# Reshaping an antibody interface against CysL

The target comes from CysL, an HTH-type transcriptional regulator of Clostridium puniceum: MILNYDFYKTFVTLSETNNFSKTAKKLNIVQSTVSTRIQELEKYLQTTLLERTNKTVSLTQAGFNFFPL

The starting binder is an antibody Fv with heavy and light variable domains: VH: EVQLVESGAEVKKPGASVKVSCKASGYSSPIYVDHWVRQAPGQRLEWMGWISADPPITKYSQKFQDRVTITRDTSASTAYMELSSLRSEDTAIYYCARRELVVAIIGGRPVIIKKDYWGQGTLVTVSS VL: QSALTQPASVSGSPGQSITISCTGTSSDGGNLYAVSWFQQHPGKAPKLMLYDVSKRPSGVSSRFSGSKSGNTASLTISGLQAEDEADYYCSSQLGPSTLVFGGGTKLTVL

In silico complex, binder last:
């Protein structure tokens, strides 16, 4: 499976907003699509990129490593 | 393989602006950022900001955010860094650097590989 | 103030191992994410030696290794050689999209 750039863009946007709803708005997609893209990306990479609680979204160590920084 | 070539050295007076270019050639991964990093004579490296590929997203160091603008001309494969309101302490070598991210499958497992390419550096001298 | 502290200088003799530290300081709690190490010889652009704490790019000698414990990352150079004499910088992310460099360490090979 080849890494889909739209999924990467979704990850980057979500890491900036820390909010699934705001991400969906910015990308002009529905929130369930944001969630699905992140899940598929994590499945492709065989790791968890984000941690979320009832209130927050934050990067895991793998999430930080998935930036070209 | 990517090569980054920066514009030539510049001499500026205080209060002026400078715009340094960074032209990329060769094939690049679609996932990358171009960083701008400066180094005053005998001093440490300072990160100024970065710009991503398409679409171009920019982020700036808090120190420089009020004076720096980073842009890209995609048709020319060139990134730019403009620093305004120059002061003598802005005398430095300004580097552009590309970090690419590639996902490779090694032994059946995805592995993140990062590669750096650095420009030769552009000396900007600010003097009255 | 830099969020990353490095010793100003380190020295060693040929054949020895040396370690350069990079410690997170200040209000961010010293979190070190996606640590990179760069070697810089006089008059040259920095060269990436390690990324993501311990990963070595193609072409970098296995004498260079990296680790992290708590808020301190370390670069270890084994079998020290004269050409290792250079300035060494660490970098780390501050949050998801910004980064900072350490102050640099001058390595002298005696």
């Amino acid at each position: 499976m080849i890494l889909n750039y739209d999924f990467y863009k979704t990850f980057v946007t979500l890491s900036e907003t820390n909010n699934f709803s705001k991400t969906a708005k910015k990308l002009n997609i529905v929130q369930s699509t944001v969630s699905t893209r992140i899940q598929e990306l994590e499945k492709y990479l065989q790791t968890t990129l984000l941690e979320r609680t009832n209130k927050t979204v934050s990067l895991t160590q793998a999430g930080f490593n998935f930036f070209p920084l | 393989e990517v090569q980054l070539v920066e514009s030539g050295a510049e001499v500026k007076k205080p209060g002026a602006s400078v715009k340094v270019s960074c032209k990329a050639s060769g094939y690049s991964s679609p996932i990358y950022v171009d960083h701008w990093v400066r180094q005053a004579p005998g001093q440490r490296l300072e990160w100024m900001g970065w710009i991503s590929a398409d679409p171009p997203i920019t982020k700036y160091s808090q120190k420089f955010q009020d004076r720096v603008t980073i842009t890209r001309d995609t048709s020319a494969s060139t990134a730019y860094m403009e620093l305004s309101s120059l002061r003598s302490e802005d005398t430095a070598i300004y580097y552009c650097a590309r970090r690419e991210l590639v996902v490779a499958i090694i032994g059946g497992r995805p592995v993140i590989i990062k590669k750096d390419y650095w420009g030769q550096g552009t000396l900007v001298t600010v003097s009255s | 103030q830099s969020a990353l502290t490095q010793p100003a200088s380190v020295s060693g003799s040929p054949g020895q191992s040396i370690t350069i530290s990079c410690t997170g300081t200040s209000s961010d709690g010293g979190n070190l994410y996606a640590v990179s190490w760069f070697q810089q010889h006089p008059g040259k652009a920095p060269k990436l030696m390690l990324y993501d704490v311990s990963k070595r790019p193609s072409g970098v000698s296995s004498r260079f290794s990296g680790s992290k414990s708590g808020n301190t990352a370390s670069l270890t150079i084994s079998g020290l050689q004269a050409e290792d004499e250079a300035d060494y910088y660490c970098s780390s992310q501050l949050g998801p999209s910004t980064l900072v460099f350490g102050g640099g360490t001058k390595l002298t090979v005696l």

Numbering runs sequentially along each chain. The heavy CDR-H1 and CDR-H2 loops meet a target helix bearing Y5, Y8, K9 and E16, while CDR-H3 reaches target Y44 to Q46. Both chains gather around the target's last residues, F64 to L69.

All structures and outcomes here come from computer prediction, with nothing measured at the bench. Each mutant is compared with the parent, meaning the best design so far.

## Heavy P to R at position 30

Imagine swapping P to R at heavy position 30. How would predicted affinity compare? It stays about the same. The proline in CDR-H1 only grazes target Y5, and arginine packs against it, but the closer contact brings no evident benefit. The parent stays.

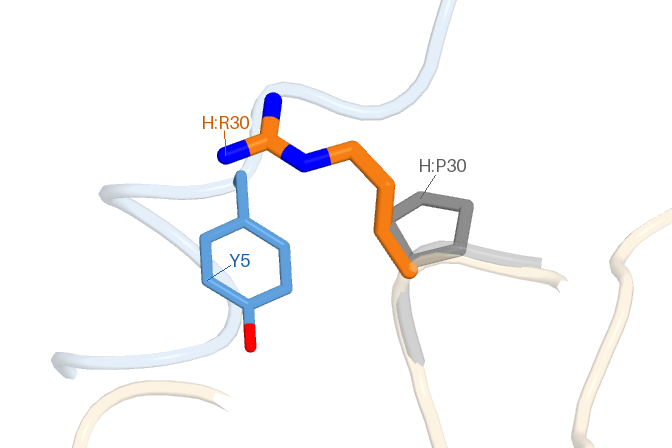
Heavy P to R at position 30 beside target Y5, with the old side chain gray, the new one orange and the target blue. Only one of the repeated predictions is pictured each time, with dashes for its possible hydrogen bonds; the text counts only contacts that most of the models share.

## Heavy V to F at position 103 and P to H at position 110

Could these two CDR-H3 swaps cost the binder some grip? Yes, the predicted grip loosens. Heavy V103 packs on target Y44 and L45, and P110 on L45 and Q46. The phenylalanine reaches L3, Y44 and F66 instead, while the histidine meets only Y44. Both leave L45, suggesting a poor fit for larger rings, though neither swap can be blamed alone.

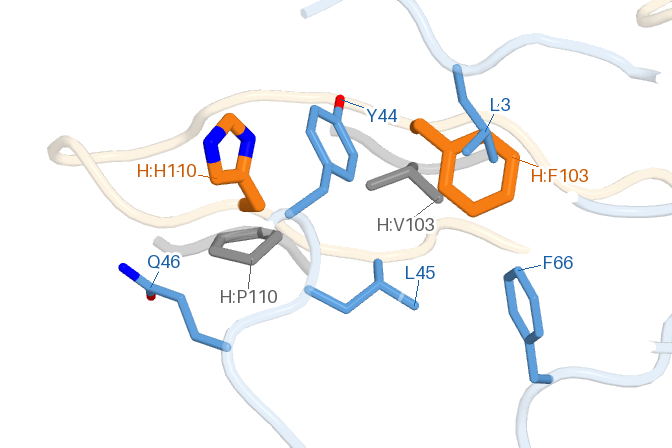
Heavy V to F at 103 and P to H at 110, with target L3, Y44, L45, Q46 and F66.

## Heavy L to Y at position 101

Does L to Y at heavy position 101 disrupt association? Yes, severely, the prediction says. The CDR-H3 leucine nestles against target F66, F67 and P68. With tyrosine, no reliable bound arrangement emerges, so a rigid ring may be too bulky here.

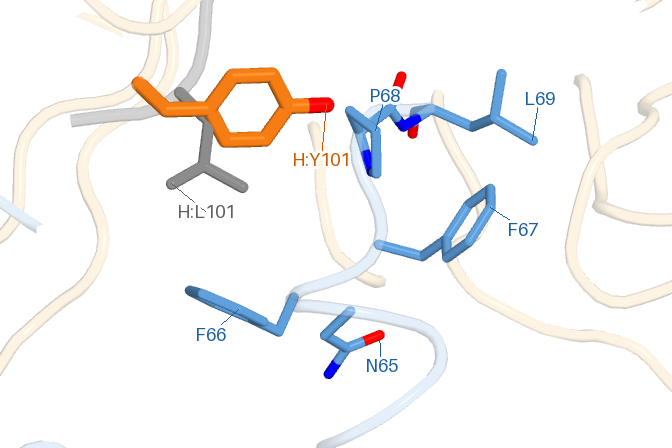
Heavy L to Y at 101, with target N65 through L69.

## Heavy Y to L at position 32

How would affinity compare with Y to L at heavy position 32? It is predicted to be similar. Either CDR-H1 side chain merely brushes target P68, so the ring appears dispensable. The parent stays.

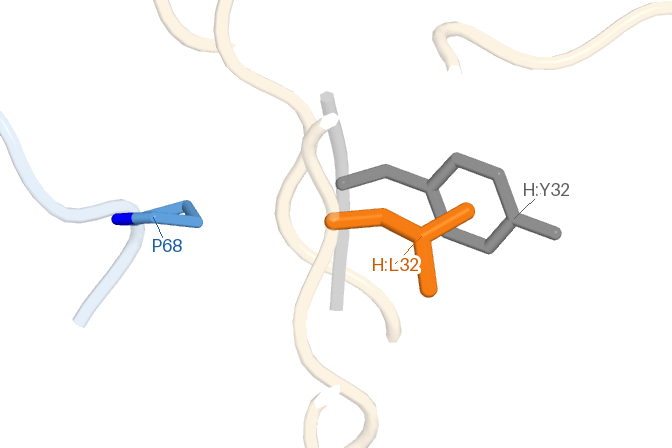
Heavy Y to L at 32, with target P68.

## Heavy K to N at position 59 and light Y to W at position 33

Could this pair loosen the grip? No, the modelled grip stays much as before. In CDR-H2, asparagine gives up the lysine's salt bridge to target E16. In CDR-L1, tryptophan keeps the tyrosine's packing on target F64 and adds Q61. The effects may cancel, or both may be small. Neither swap is kept.

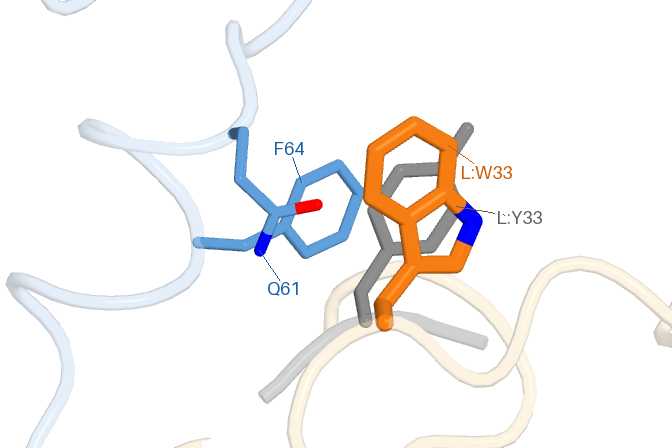
Light Y to W at 33, with target Q61 and F64.

## Heavy S to R at position 52

Does S to R at heavy position 52 disrupt association? No, predicted association is promoted. The CDR-H2 serine makes no lasting contact, whereas arginine packs on target V12 and takes over the E16 salt bridge from heavy K59. Nearby, heavy D54 adds a hydrogen bond to target Y5, and heavy P55 gains V12. Arginine's long stem and charged tip seem to suit a nonpolar patch beside an acid. This mutant becomes the parent.

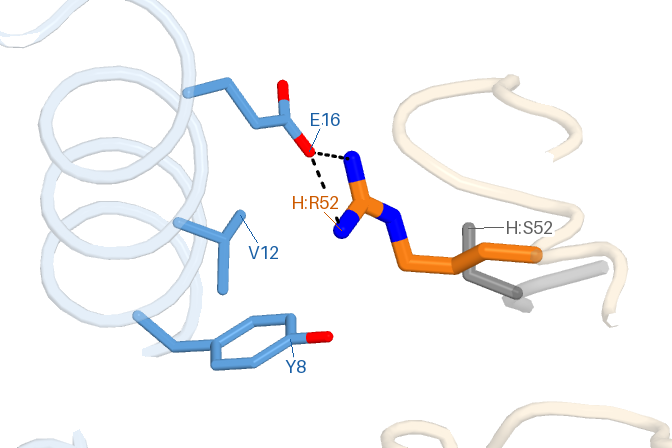
Heavy S to R at 52, with target Y8, V12 and E16.

## Heavy L to Q at position 101 and light D to N at position 52

Imagine making both swaps. How would affinity compare? It is predicted to be higher. Heavy Q101 gives up packing on target F66 and F67, keeps P68 and hydrogen bonds to the F66 backbone. Light N52, in CDR-L2, still packs on target N65 and now bonds to its backbone too. Amides can donate hydrogen bonds, which leucine and charged aspartate side chains cannot, a plausible reason for the shared gain. Both swaps enter the parent.

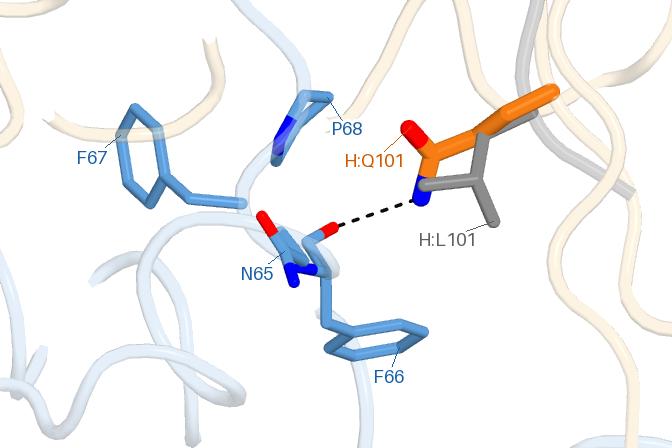
Heavy L to Q at 101, with target N65 through P68.

## Heavy P to V at position 110 and light N to D at position 52

Could these swaps cost some grip? Yes, the computed grip weakens. Heavy V110 preserves packing on target L45 and Q46 and adds a backbone hydrogen bond to Q46. Light D52, however, loses the bond to the target N65 backbone. That loss may matter, as may giving up proline's rigidity; the pair cannot separate them.

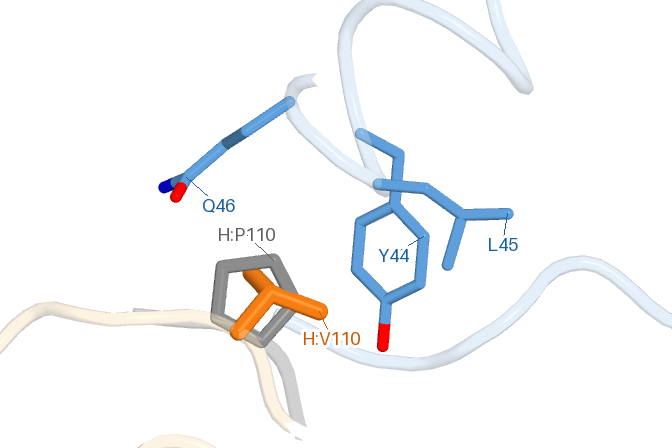
Heavy P to V at 110, with target Y44, L45 and Q46.

## Heavy I to L at position 106

Does I to L at heavy position 106 disturb association? No, it is essentially unaffected in the prediction. Neither residue at this CDR-H3 position holds a steady contact with the target. The parent stays.

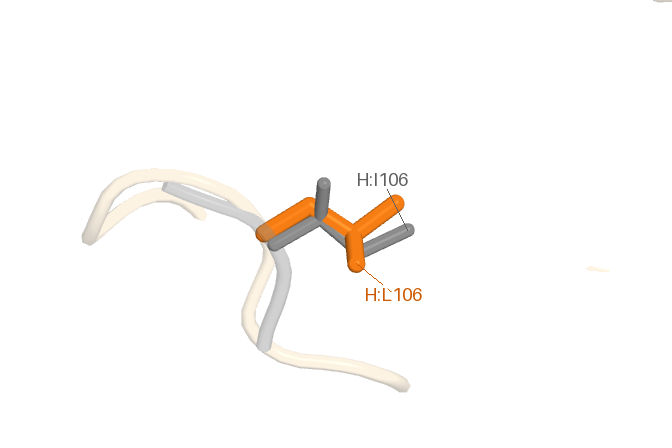
Heavy I to L at 106, with no target residue near enough to draw.

## Light L to I at position 32

What happens to affinity with L to I at light position 32? It is expected to remain comparable. In the parent, this CDR-L1 leucine forms a backbone hydrogen bond with target Q61. Isoleucine only skims Q61, suggesting that the bond contributes little. The swap is not kept.

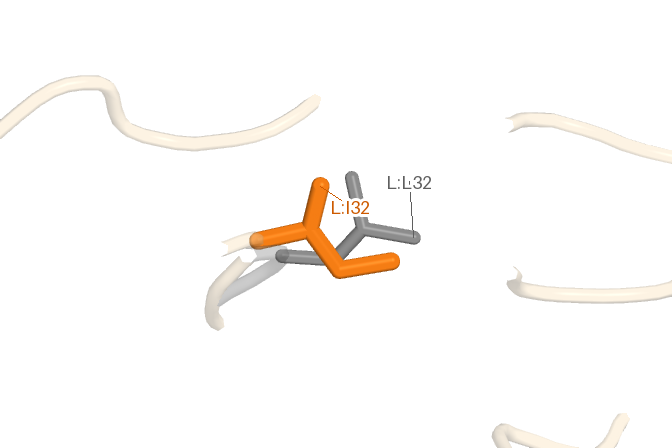
Light L to I at 32, with no target residue near enough to draw.

## Heavy P to H at position 110 and light Q to L at position 93

Could this combination loosen the grip? Yes, the predicted hold is weaker. Heavy H110 packs on target Y44 and bonds to its backbone but abandons L45 and Q46. Light L93, in CDR-L3, packs on target F64 and L69 as glutamine does. The displaced heavy contact is the more visible suspect, though the light swap may contribute.

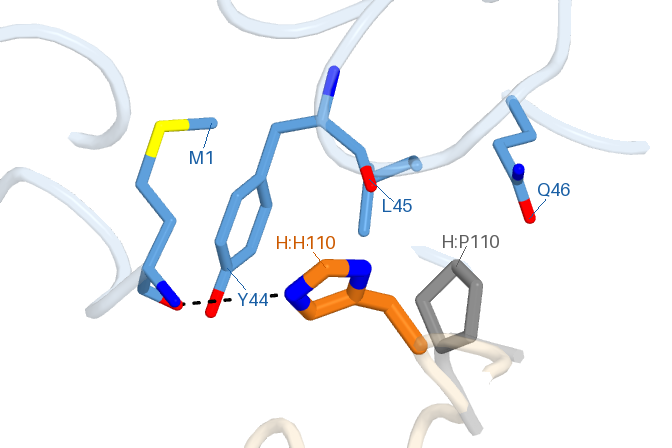
Heavy P to H at 110, with target M1, Y44, L45 and Q46.

## Heavy P to R at position 55

Does P to R at heavy position 55 disrupt association? Yes, it is predicted to. The CDR-H2 proline packs on target K9 and V12, whereas arginine puts a positive charge beside the positive K9. Heavy R52 also loses its salt bridge to target E16, and heavy D54 its backbone bond to Y5. Repulsion and lost rigidity may both unsettle the loop.

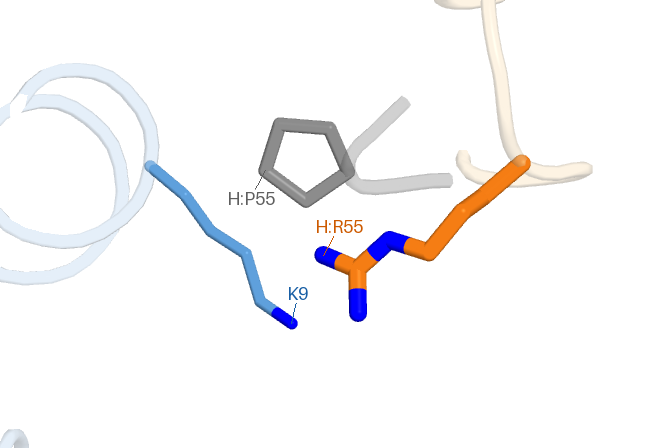
Heavy P to R at 55 near target K9, with the old binder laid onto the new pose.

## Heavy P to Y at position 110 and light A to M at position 34

Picture both swaps together. How would affinity compare? It is predicted to be far lower. Heavy Y110 trades target L45 and Q46 for Y44, much as histidine does. Light M34, in CDR-L1, keeps target F64 and adds N65, while heavy I31 loses target Y5 and P68. Added bulk at either position may shift the binder's seating.

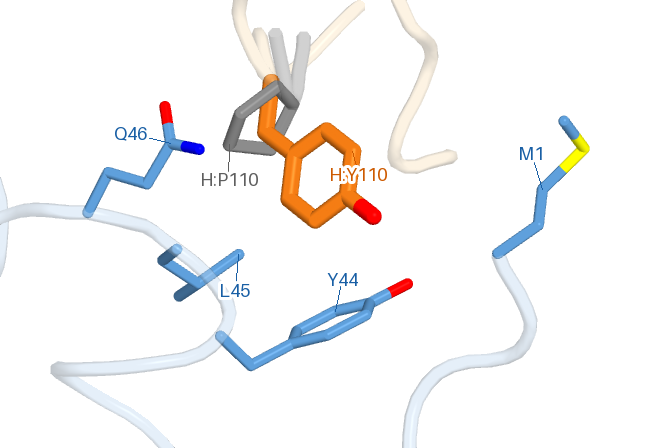
Heavy P to Y at 110, with target M1, Y44, L45 and Q46.

## Heavy R to Q at position 52 and light G to S at position 95

Could these swaps cost the binder grip? Yes, the modelled grip slackens. Heavy Q52 hydrogen bonds to target Y8 but loses V12 and the E16 salt bridge, which heavy K59 reclaims. Light position 95, in CDR-L3, scarcely meets the target either way. Losing arginine is the likelier cause, given its earlier benefit as a single swap.

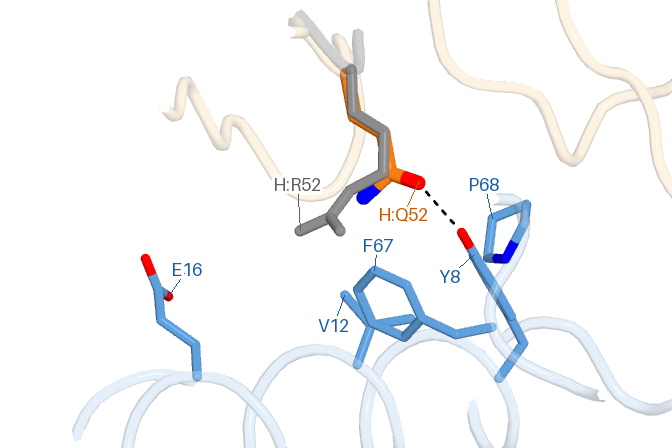
Heavy R to Q at 52, with target Y8, V12, E16, F67 and P68.

## Heavy K to Y at position 114

Does K to Y at heavy position 114 disrupt association? Yes, the predicted disruption is large. The CDR-H3 lysine hydrogen bonds to the target N65 backbone, and tyrosine bonds to the backbones of both N65 and F67, so these bonds do not explain the drop. Heavy I31 loses target P68 and heavy V103 loses L45, hinting that the ring displaces its surroundings. The missing charge may also matter.

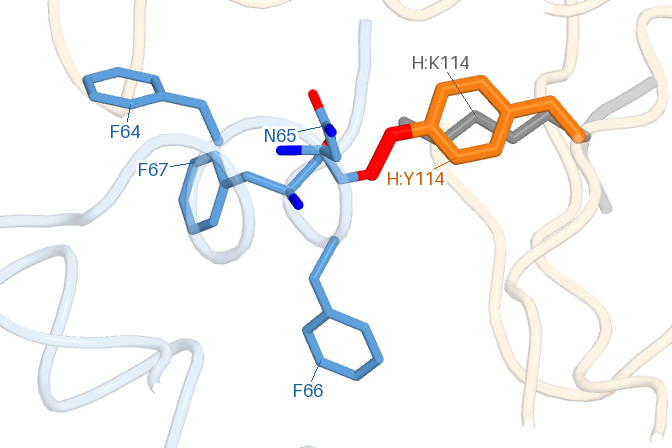
Heavy K to Y at 114, with target F64 through F67.

## Light L to V at position 32

How would affinity compare with L to V at light position 32? It is predicted to be roughly unchanged. Like isoleucine, valine loses the backbone bond to target Q61, although light K68 now bonds to that residue. The parent stays.

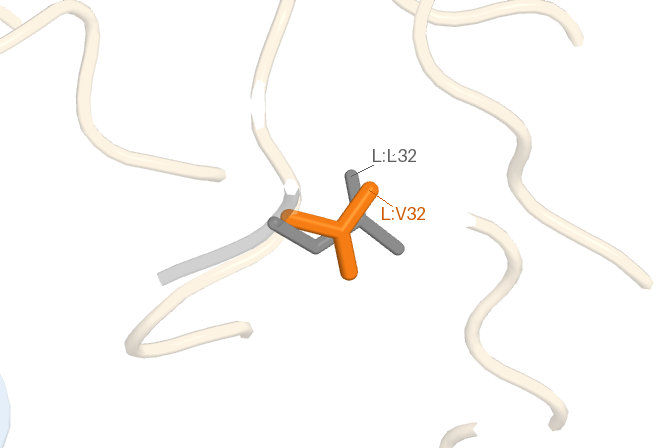
Light L to V at 32, with no target residue near enough to draw.

## What the target wants

The best design carries heavy S to R at position 52, heavy L to Q at position 101 and light D to N at position 52. It has a confidently modelled interface and is predicted to bind far better than the start.

Its sequence is: VH: EVQLVESGAEVKKPGASVKVSCKASGYSSPIYVDHWVRQAPGQRLEWMGWIRADPPITKYSQKFQDRVTITRDTSASTAYMELSSLRSEDTAIYYCARREQVVAIIGGRPVIIKKDYWGQGTLVTVSS VL: QSALTQPASVSGSPGQSITISCTGTSSDGGNLYAVSWFQQHPGKAPKLMLYNVSKRPSGVSSRFSGSKSGNTASLTISGLQAEDEADYYCSSQLGPSTLVFGGGTKLTVL

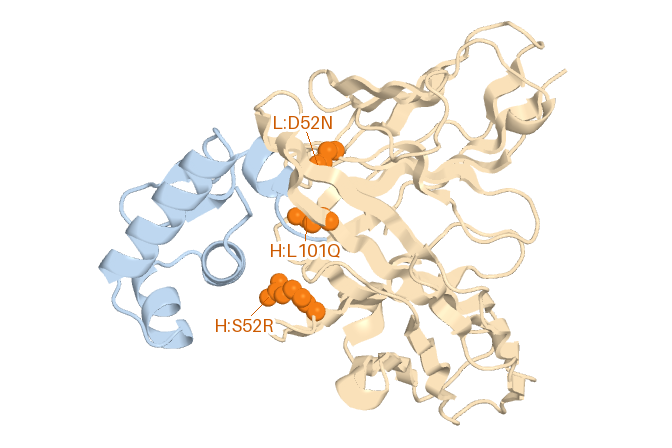
The whole final complex, with the target pale blue, the binder pale orange and side chains that differ from the start as orange spheres.

Along the target's first helix, the predictions favor a long, positive side chain at heavy 52 that spans V12 and E16, with compact, uncharged heavy P55 against K9. Around target N65 and F66, they favor flexible or modestly sized donors to the backbone: heavy K114, plus heavy Q101 and light N52, whose benefit is seen as a pair. Heavy V33, H35 and W50 and light Y33, Q93 and P96 supply packing around target F64 and F67 to L69.

At target Y44 to Q46, the predictions favor keeping the small, nonpolar heavy V103 and P110, though replacements there always come with a second swap. They argue against tyrosine at heavy 101 or 114 and against arginine at heavy 55, facing target K9. Heavy 30, 32 and 106 and light 32 tolerate the swaps tried but offer no predicted gain.